# A nanobody against the helical face of a HigB family toxin

The starting design was a 120-residue nanobody (VHH), modelled against a mostly helical surface of a bacterial HigB family toxin from a type II toxin-antitoxin system. All structures and binding outcomes described here came from computation, and none was measured.

Target sequence: MRVISKRPLRDFWQRHPEARPALEDWFRKASAVQAHSFAQLRETFGSADYVDGFTLFDVGGNRYRIAAVVHYDGQRLYVRQVMTHAEYDRNHWRRA

Starting design: QVQLQESGGGLVQAGGSLRLSCAASGSDSIILLIGWYRQAPGKEREFVAGIILGVTTKYADSVKGRFTISRDNDTVYLQMNSLKPEDTAVYYCAALAVDLDTDDPPKWYWGQGTQVTVSS

Predicted structure:
Amino acid sequence: MRVISKRPLRDFWQRHPEARPALEDWFRKASAVQAHSFAQLRETFGSADYVDGFTLFDVGGNRYRIAAVVHYDGQRLYVRQVMTHAEYDRNHWRRA
Amino acid sequence: QVQLQESGGGLVQAGGSLRLSCAASGSDSIILLIGWYRQAPGKEREFVAGIILGVTTKYADSVKGRFTISRDNDTVYLQMNSLKPEDTAVYYCAALAVDLDTDDPPKWYWGQGTQVTVSS
């Protein structure tokens, strides 16, 4: 899928440099995946969840989360927010 | 911008081994794919081996079982065993990468090449 945009990833790892390898690995996997449904997406991202129109990815084990909007017909993935686990717990659902 | 620097080329007798290294640098890009191409005199540049990062490795049929590609951090290696005179070529490191500062499509980046010569 085409990942749009790279800026939320870059902004996050500028604040959290230790996250960069895991976020780059996620970006590579997301860029390579050819899923046409959430069910197919979970074949690659087994811990992915779907809540209120957002697809939530676990990154770096349980350390980070990415909230995205996935357009399967267009093969596009829109990154909305990159969070630590703690930030996710505080900000969950308020942006749905 | 990705910068690629190859090393490890040289002269070796048929049946011998060489290990090529490619040091990749560039903090403003994400590498999607990195690998090796070669160009023999009078021939077109051809794929040898590559890593699709986080996905798989691939090899040209002519090198399967003899060459092994691997990665350690920002360095990619090509272990070349059972070398044949037909493997004589300039070996180029190549990477497909996206720029973090733009929405431009991925671009190819190339090293300067390292000569491998296999004598019979």

Residues are numbered sequentially along each chain, not by an antibody scheme. In the binder's CDR1, I30 lay against target W13, E24, F27 and R28, and L32 also met target F27. The binder's S27 and I31 made backbone hydrogen bonds with target R20 and R28, respectively, and L53 of CDR2 rested on target R28.

CDR3 gathered around target K6. Binder V98 touched this lysine and target F27, while L100 touched it and target W13. Binder T102 held the lysine through a backbone hydrogen bond, and D101 and D103 formed salt bridges with target R10 and K6, respectively. Each mutant was made from the best design so far, called the current lead, and compared with it.

## CDR3 beside target K6 and W13

The first mutant, L100N, replaced the binder leucine that lay against target K6 and W13. It was expected to weaken the complex greatly. No reliable pose emerged, so the contacts of the asparagine could not be assigned. Leucine can cover both a tryptophan ring and the hydrocarbon stem of a lysine, and a polar amide was probably a poor substitute on that surface.

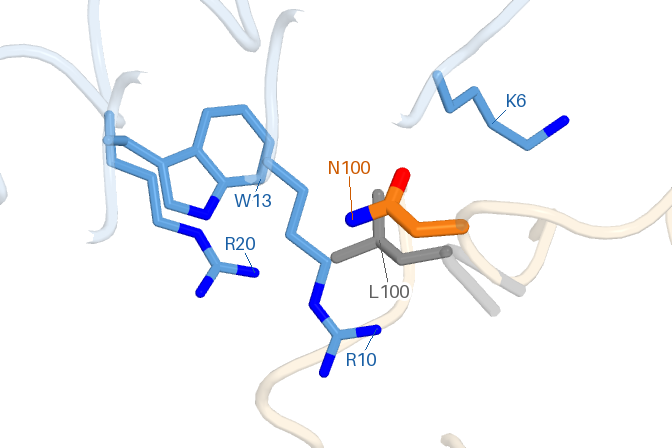
L100N laid onto the earlier design's pose near target K6, R10, W13 and R20, with the old side chain in gray, the new one in orange and target residues in blue. In every panel, a dashed line is a polar contact in that particular model; the text counts only contacts that most of the models share.

## CDR1 and its neighbours around target F27 and R28

L32I+L53E changed the binder leucines that touched target F27 and R28, respectively. Predicted affinity fell sharply, and the binder could not be placed with confidence. Although glutamate can pair with arginine, it may have served less well than a nonpolar group lying along that side chain. The altered branching at position 32 could equally have been responsible.

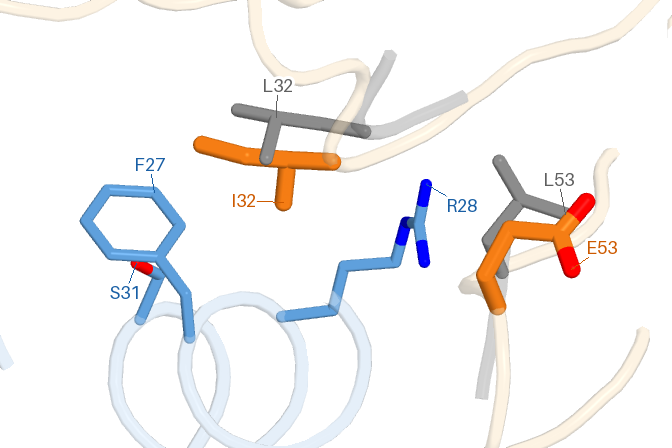
L32I+L53E, with target F27, R28 and S31.

S29N+L53Q altered a binder serine that only grazed target R20 and E24, together with the leucine on target R28. The mutant behaved in the model as a severely compromised binder, with no dependable pose. A polar residue at position 53 had again accompanied a large loss, which suggested a need for nonpolar contact there, although neither mutant isolated that position.

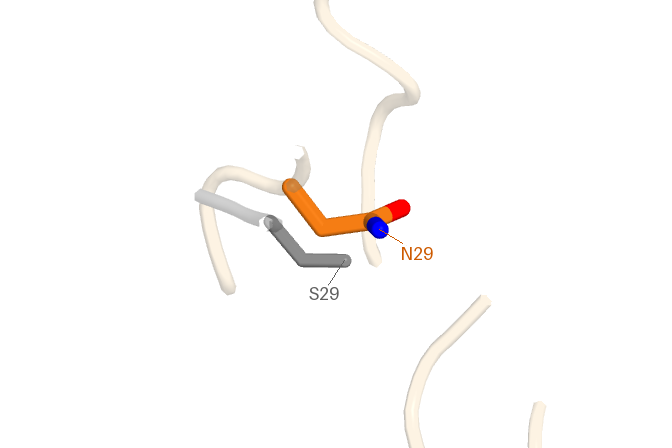
The S29N substitution, with no target residue close enough to be drawn.

I31T placed a smaller, hydroxyl-bearing side chain on the binder residue that made a backbone hydrogen bond with target R28. The mutant showed poorer predicted binding, and its placement was uncertain. Threonine kept the branching of isoleucine, so the loss may have reflected reduced bulk or added polarity.

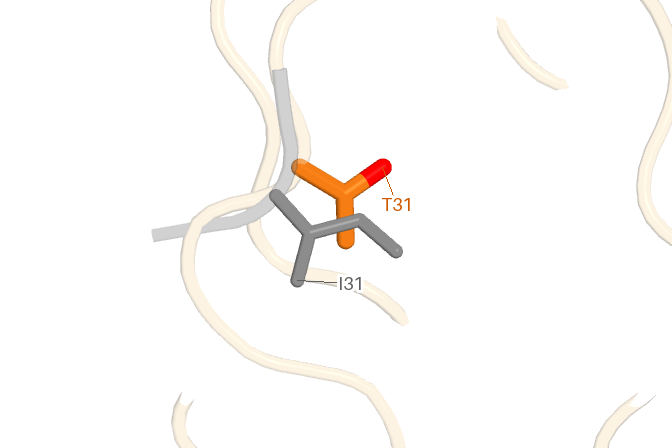
The I31T substitution, with no target residue within drawing distance.

I31P put proline at the same backbone contact with target R28. The substitution was expected to weaken the complex. No trustworthy geometry was obtained, but proline restricts the main chain and removes its amide hydrogen, and either effect could have disturbed CDR1.

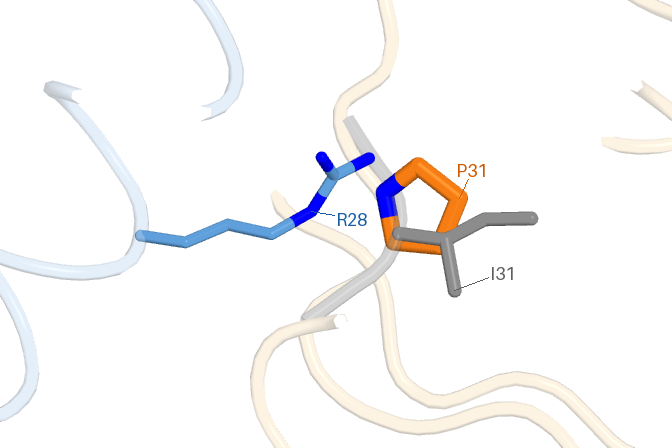
I31P, with target R28.

I31E exchanged that isoleucine, bonded through its backbone to target R28, for an acidic residue. Predicted affinity went down, again without a settled pose, and the starting design remained the current lead. Taken together, these substitutions suggested that a bulky, largely nonpolar side chain at position 31 helped support the loop, even though the contact itself used the backbone.

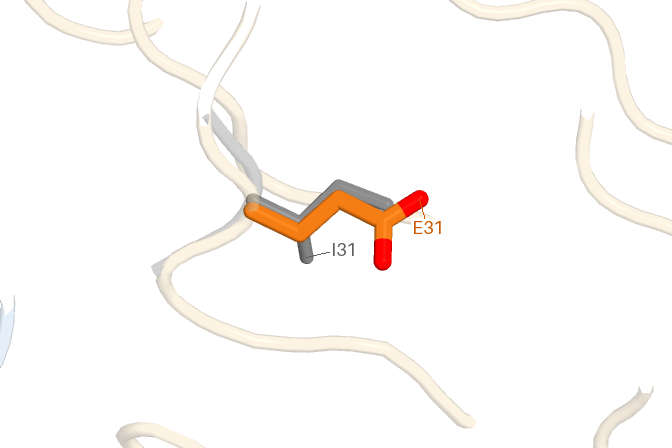
The I31E substitution, with no target residue near enough to be shown.

L32F+V98A enlarged the CDR1 residue on target F27 and shortened the CDR3 residue that met target K6 and F27. The mutant behaved as an improved binder in the prediction and became the current lead. Binder F32 now reached target R28 and S31 as well as F27, A98 kept only the contact with F27, and binder D103 gained a contact with target S5. The aromatic ring probably covered more of the helix, and alanine may have made room around target F27, but their contributions were not separated.

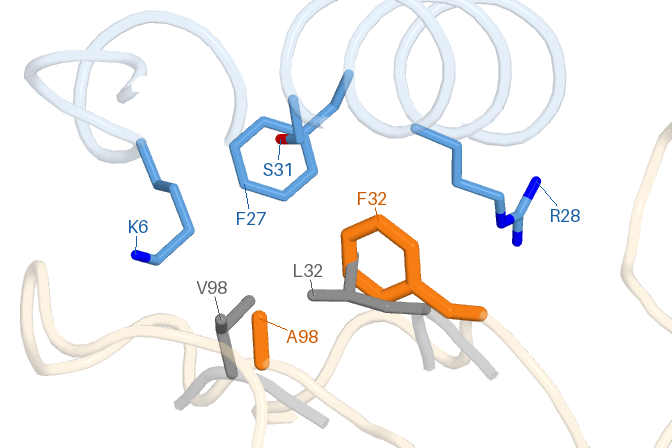
L32F+V98A, with target K6, F27, R28 and S31.

F32Y added a hydroxyl to the new ring, which lay against target F27, R28 and S31. The mutant showed much poorer computed binding and gave no reliable pose. The ring may have occupied a snug site that offered the hydroxyl neither space nor a hydrogen-bonding partner. Phenylalanine was retained.

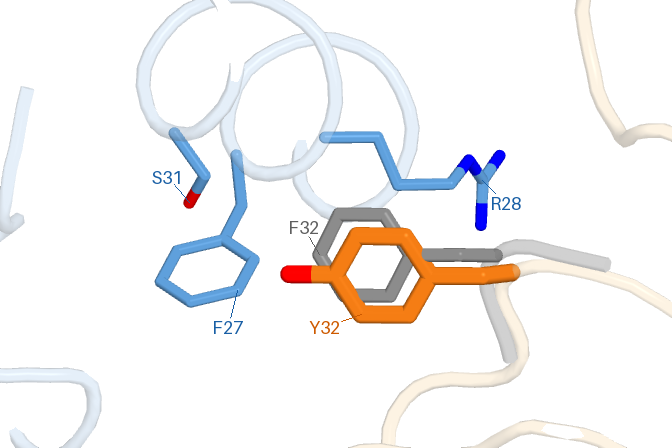
F32Y, with target F27, R28 and S31.

## From the aromatic patch to target K6 and R10

I30T+D99E changed the binder isoleucine seated among target W13, E24, F27 and R28, and lengthened an aspartate that made a backbone hydrogen bond with target K6 in the current lead. The pair was expected to weaken the complex severely, and the new contacts could not be established. Loss of nonpolar surface against the target's aromatic rings was a plausible cause, although the glutamate may also have contributed.

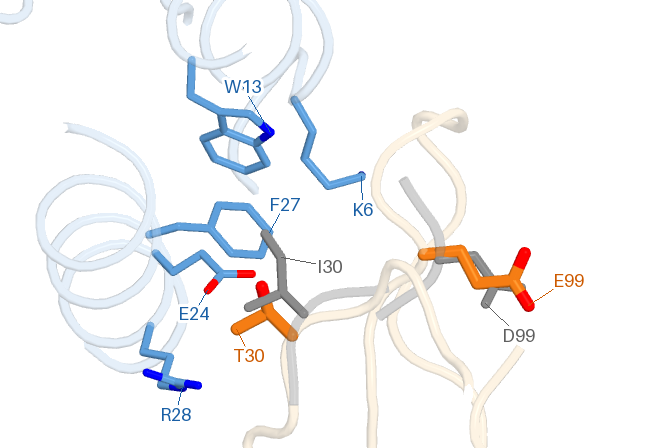
I30T+D99E, with target K6, W13, E24, F27 and R28.

L100D introduced a negative charge where the current lead's leucine touched target K6, R10 and W13. Predicted affinity dropped steeply. The aspartate formed a salt bridge with target R10 but gave up the leucine's packing. Elsewhere, binder D28 came against target R10, I30 exchanged its contact with target R28 for one with K6, and D103 left target S5. As with asparagine, the likely cost was the loss of hydrophobic cover, which the new ion pair apparently could not repay.

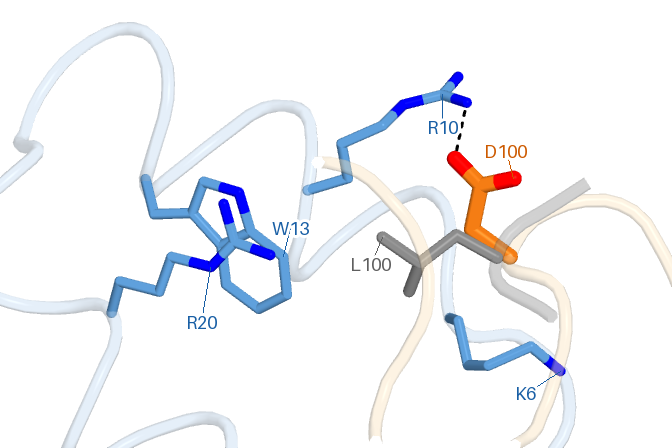
L100D, with target K6, R10, W13 and R20.

D99S removed the charge from the binder residue whose backbone bonded to target K6. The mutant behaved in the model as an improved binder and was carried forward as the current lead. Serine itself only brushed target K6, but backbone hydrogen bonds appeared between binder L100 and target R10 and between binder D104 and target K6. The salt bridge from binder D101 to target R10 was lost. A small neutral residue may have eased repulsion within this acidic loop and let its backbone settle more favorably.

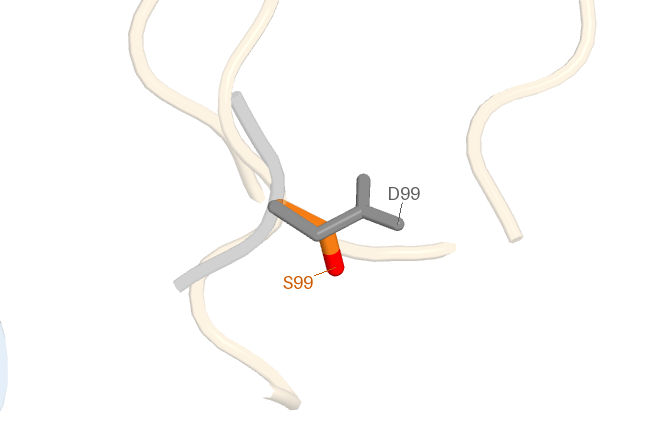
The D99S substitution, with no target residue close enough to be drawn.

T102M put a long, flexible side chain on another binder residue that held target K6 through its backbone. The mutant showed far poorer predicted binding. That hydrogen bond survived, and binder D101 and D103 gained salt bridges with target R10 and K6, respectively. However, several contacts of the current lead disappeared: the salt bridge from binder D28 to target R20, the packing of A98 against target K6, and the backbone bond from L100 to target R10. Threonine may have maintained a loop shape that mattered more than the added ion pairs.

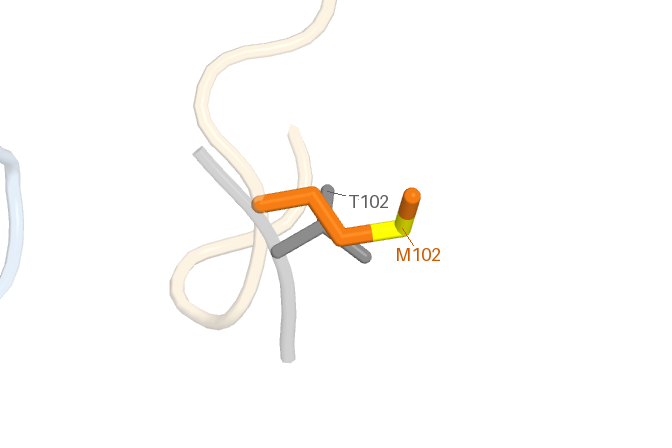
The T102M substitution, with no target residue within drawing distance.

## The surroundings of target R28

I31Y+L33I+L53F changed the binder residue bonded through its backbone to target R28, a leucine with no persistent target contact, and the CDR2 leucine resting on that same arginine. The combination was expected to strengthen the complex, and all three substitutions entered the current lead. Binder Y31 kept the backbone bond, F53 still lay against target R28, and I33 made no lasting contact. The unchanged pattern did not explain the gain. Stacking of the phenylalanine ring on the arginine's flat guanidinium group was one possibility, but no single substitution could be credited.

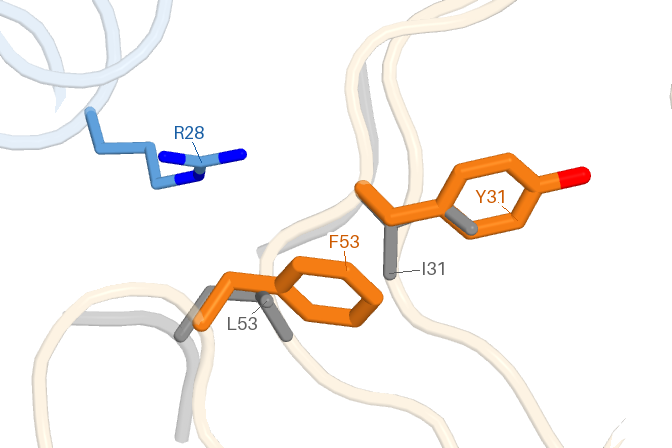
I31Y+L53F, with target R28.

## The rim near target R20 and R2

D28K+D104E reversed the charge of the binder aspartate paired with target R20 and lengthened the one whose backbone bonded to target K6. Predicted affinity went down. Binder K28 found no stable partner, whereas E104 kept the backbone bond. Binder S27 gained a backbone hydrogen bond with target R20 and I30 regained contact with target R28, while L100 lost its packing against target R10. The broken salt bridge was the simplest explanation, though an effect of the glutamate on CDR3 could not be excluded.

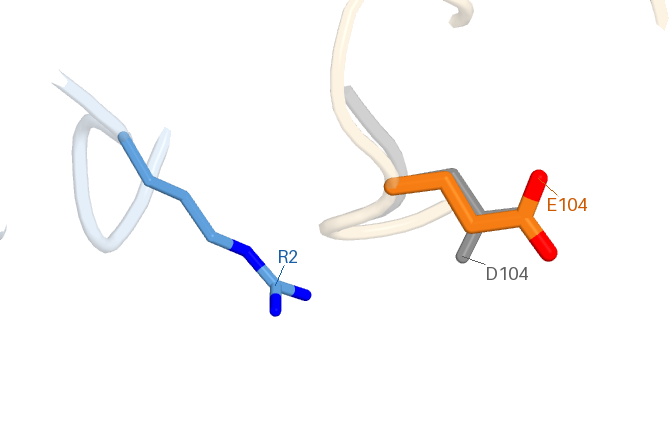
D104E, with target R2.

P105Y replaced a binder proline that lay only just within reach of target R2. The mutant behaved as a badly compromised binder in the prediction. Tyrosine settled against target R2 and binder D103 gained a contact with target S5, so the contacts did not account for the loss. The rigidity of proline may have helped hold CDR3 in shape.

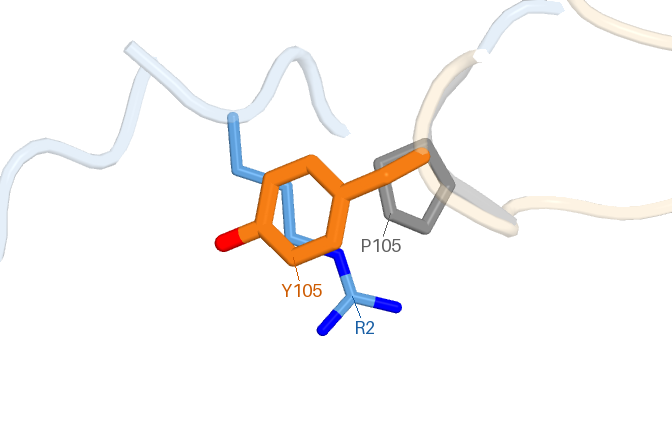
P105Y, with target R2.

S29I+Y31F enlarged the binder serine that skimmed target R20 and E24 and removed the hydroxyl from the tyrosine whose backbone bonded to target R28. The mutant showed much poorer modelled binding. Both positions kept their former contacts, but binder D28 switched its salt bridge from target R20 to R10, I30 gained contact with target R28, and A98 lost contact with target K6. These changes suggested a shift in how the loops were seated, which either substitution might have caused.

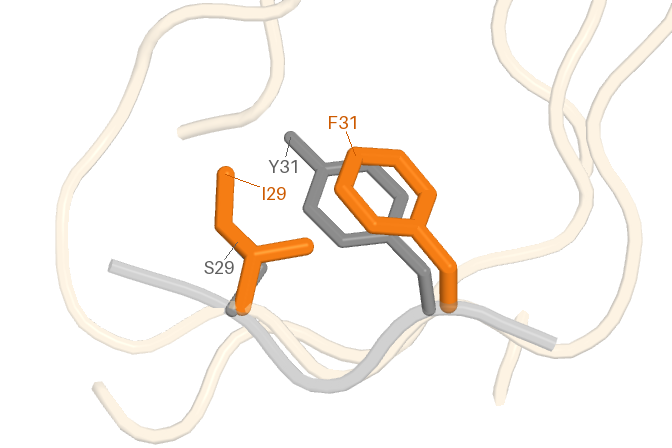
S29I+Y31F, with no target residue near enough to be shown.

## The interface as a whole

The best design overall carried I31Y+L32F+L33I+L53F+V98A+D99S. It was predicted to bind far better than the starting design, and its interface was modelled with confidence.

Final design: QVQLQESGGGLVQAGGSLRLSCAASGSDSIYFIIGWYRQAPGKEREFVAGIIFGVTTKYADSVKGRFTISRDNDTVYLQMNSLKPEDTAVYYCAALAASLDTDDPPKWYWGQGTQVTVSS

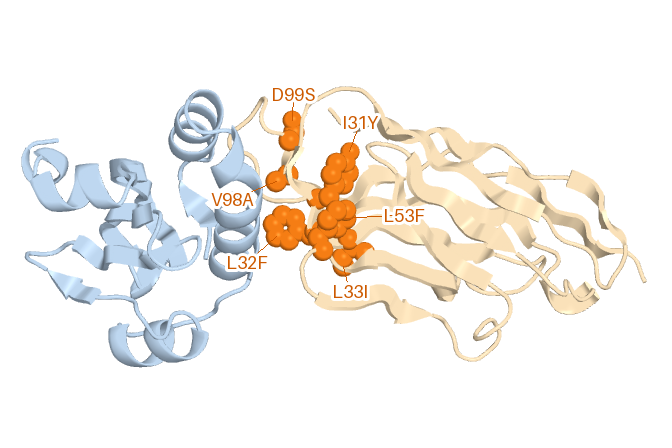
The whole final complex, with the target in pale blue, the binder in pale orange and the side chains that differ from the start as orange spheres.

The predictions favored a binder that covered target W13 and F27, and the neighbouring basic side chains, with nonpolar groups. Binder I30 and L100 supplied aliphatic surface, while F32, introduced together with a small alanine at 98, spanned target F27, R28 and S31. Around target R28, bulky hydrophobic or aromatic residues were preferred at binder positions 31 and 53, although the evidence for Y31 and F53 came jointly with I33.

The favored polar contacts relied largely on backbone hydrogen bonds, from binder Y31 to target R28, L100 to target R10, T102 and D104 to target K6, and D103 to target R2. CDR3 fared best with serine at 99, threonine at 102 and proline at 105, probably because they suited its shape. At the rim, an acidic residue at binder position 28 paired with target R20.

The predictions disfavored small polar or acidic residues at binder position 100, tyrosine at 32 or 105, methionine at 102, and threonine, proline or glutamate at 31. Polar residues at 30 or 53, lysine at 28 and replacements of serine at 29 also fared poorly, though only in combination with other substitutions. On this basic surface, new salt bridges did not raise predicted affinity when they came at the expense of nonpolar packing or backbone hydrogen bonds.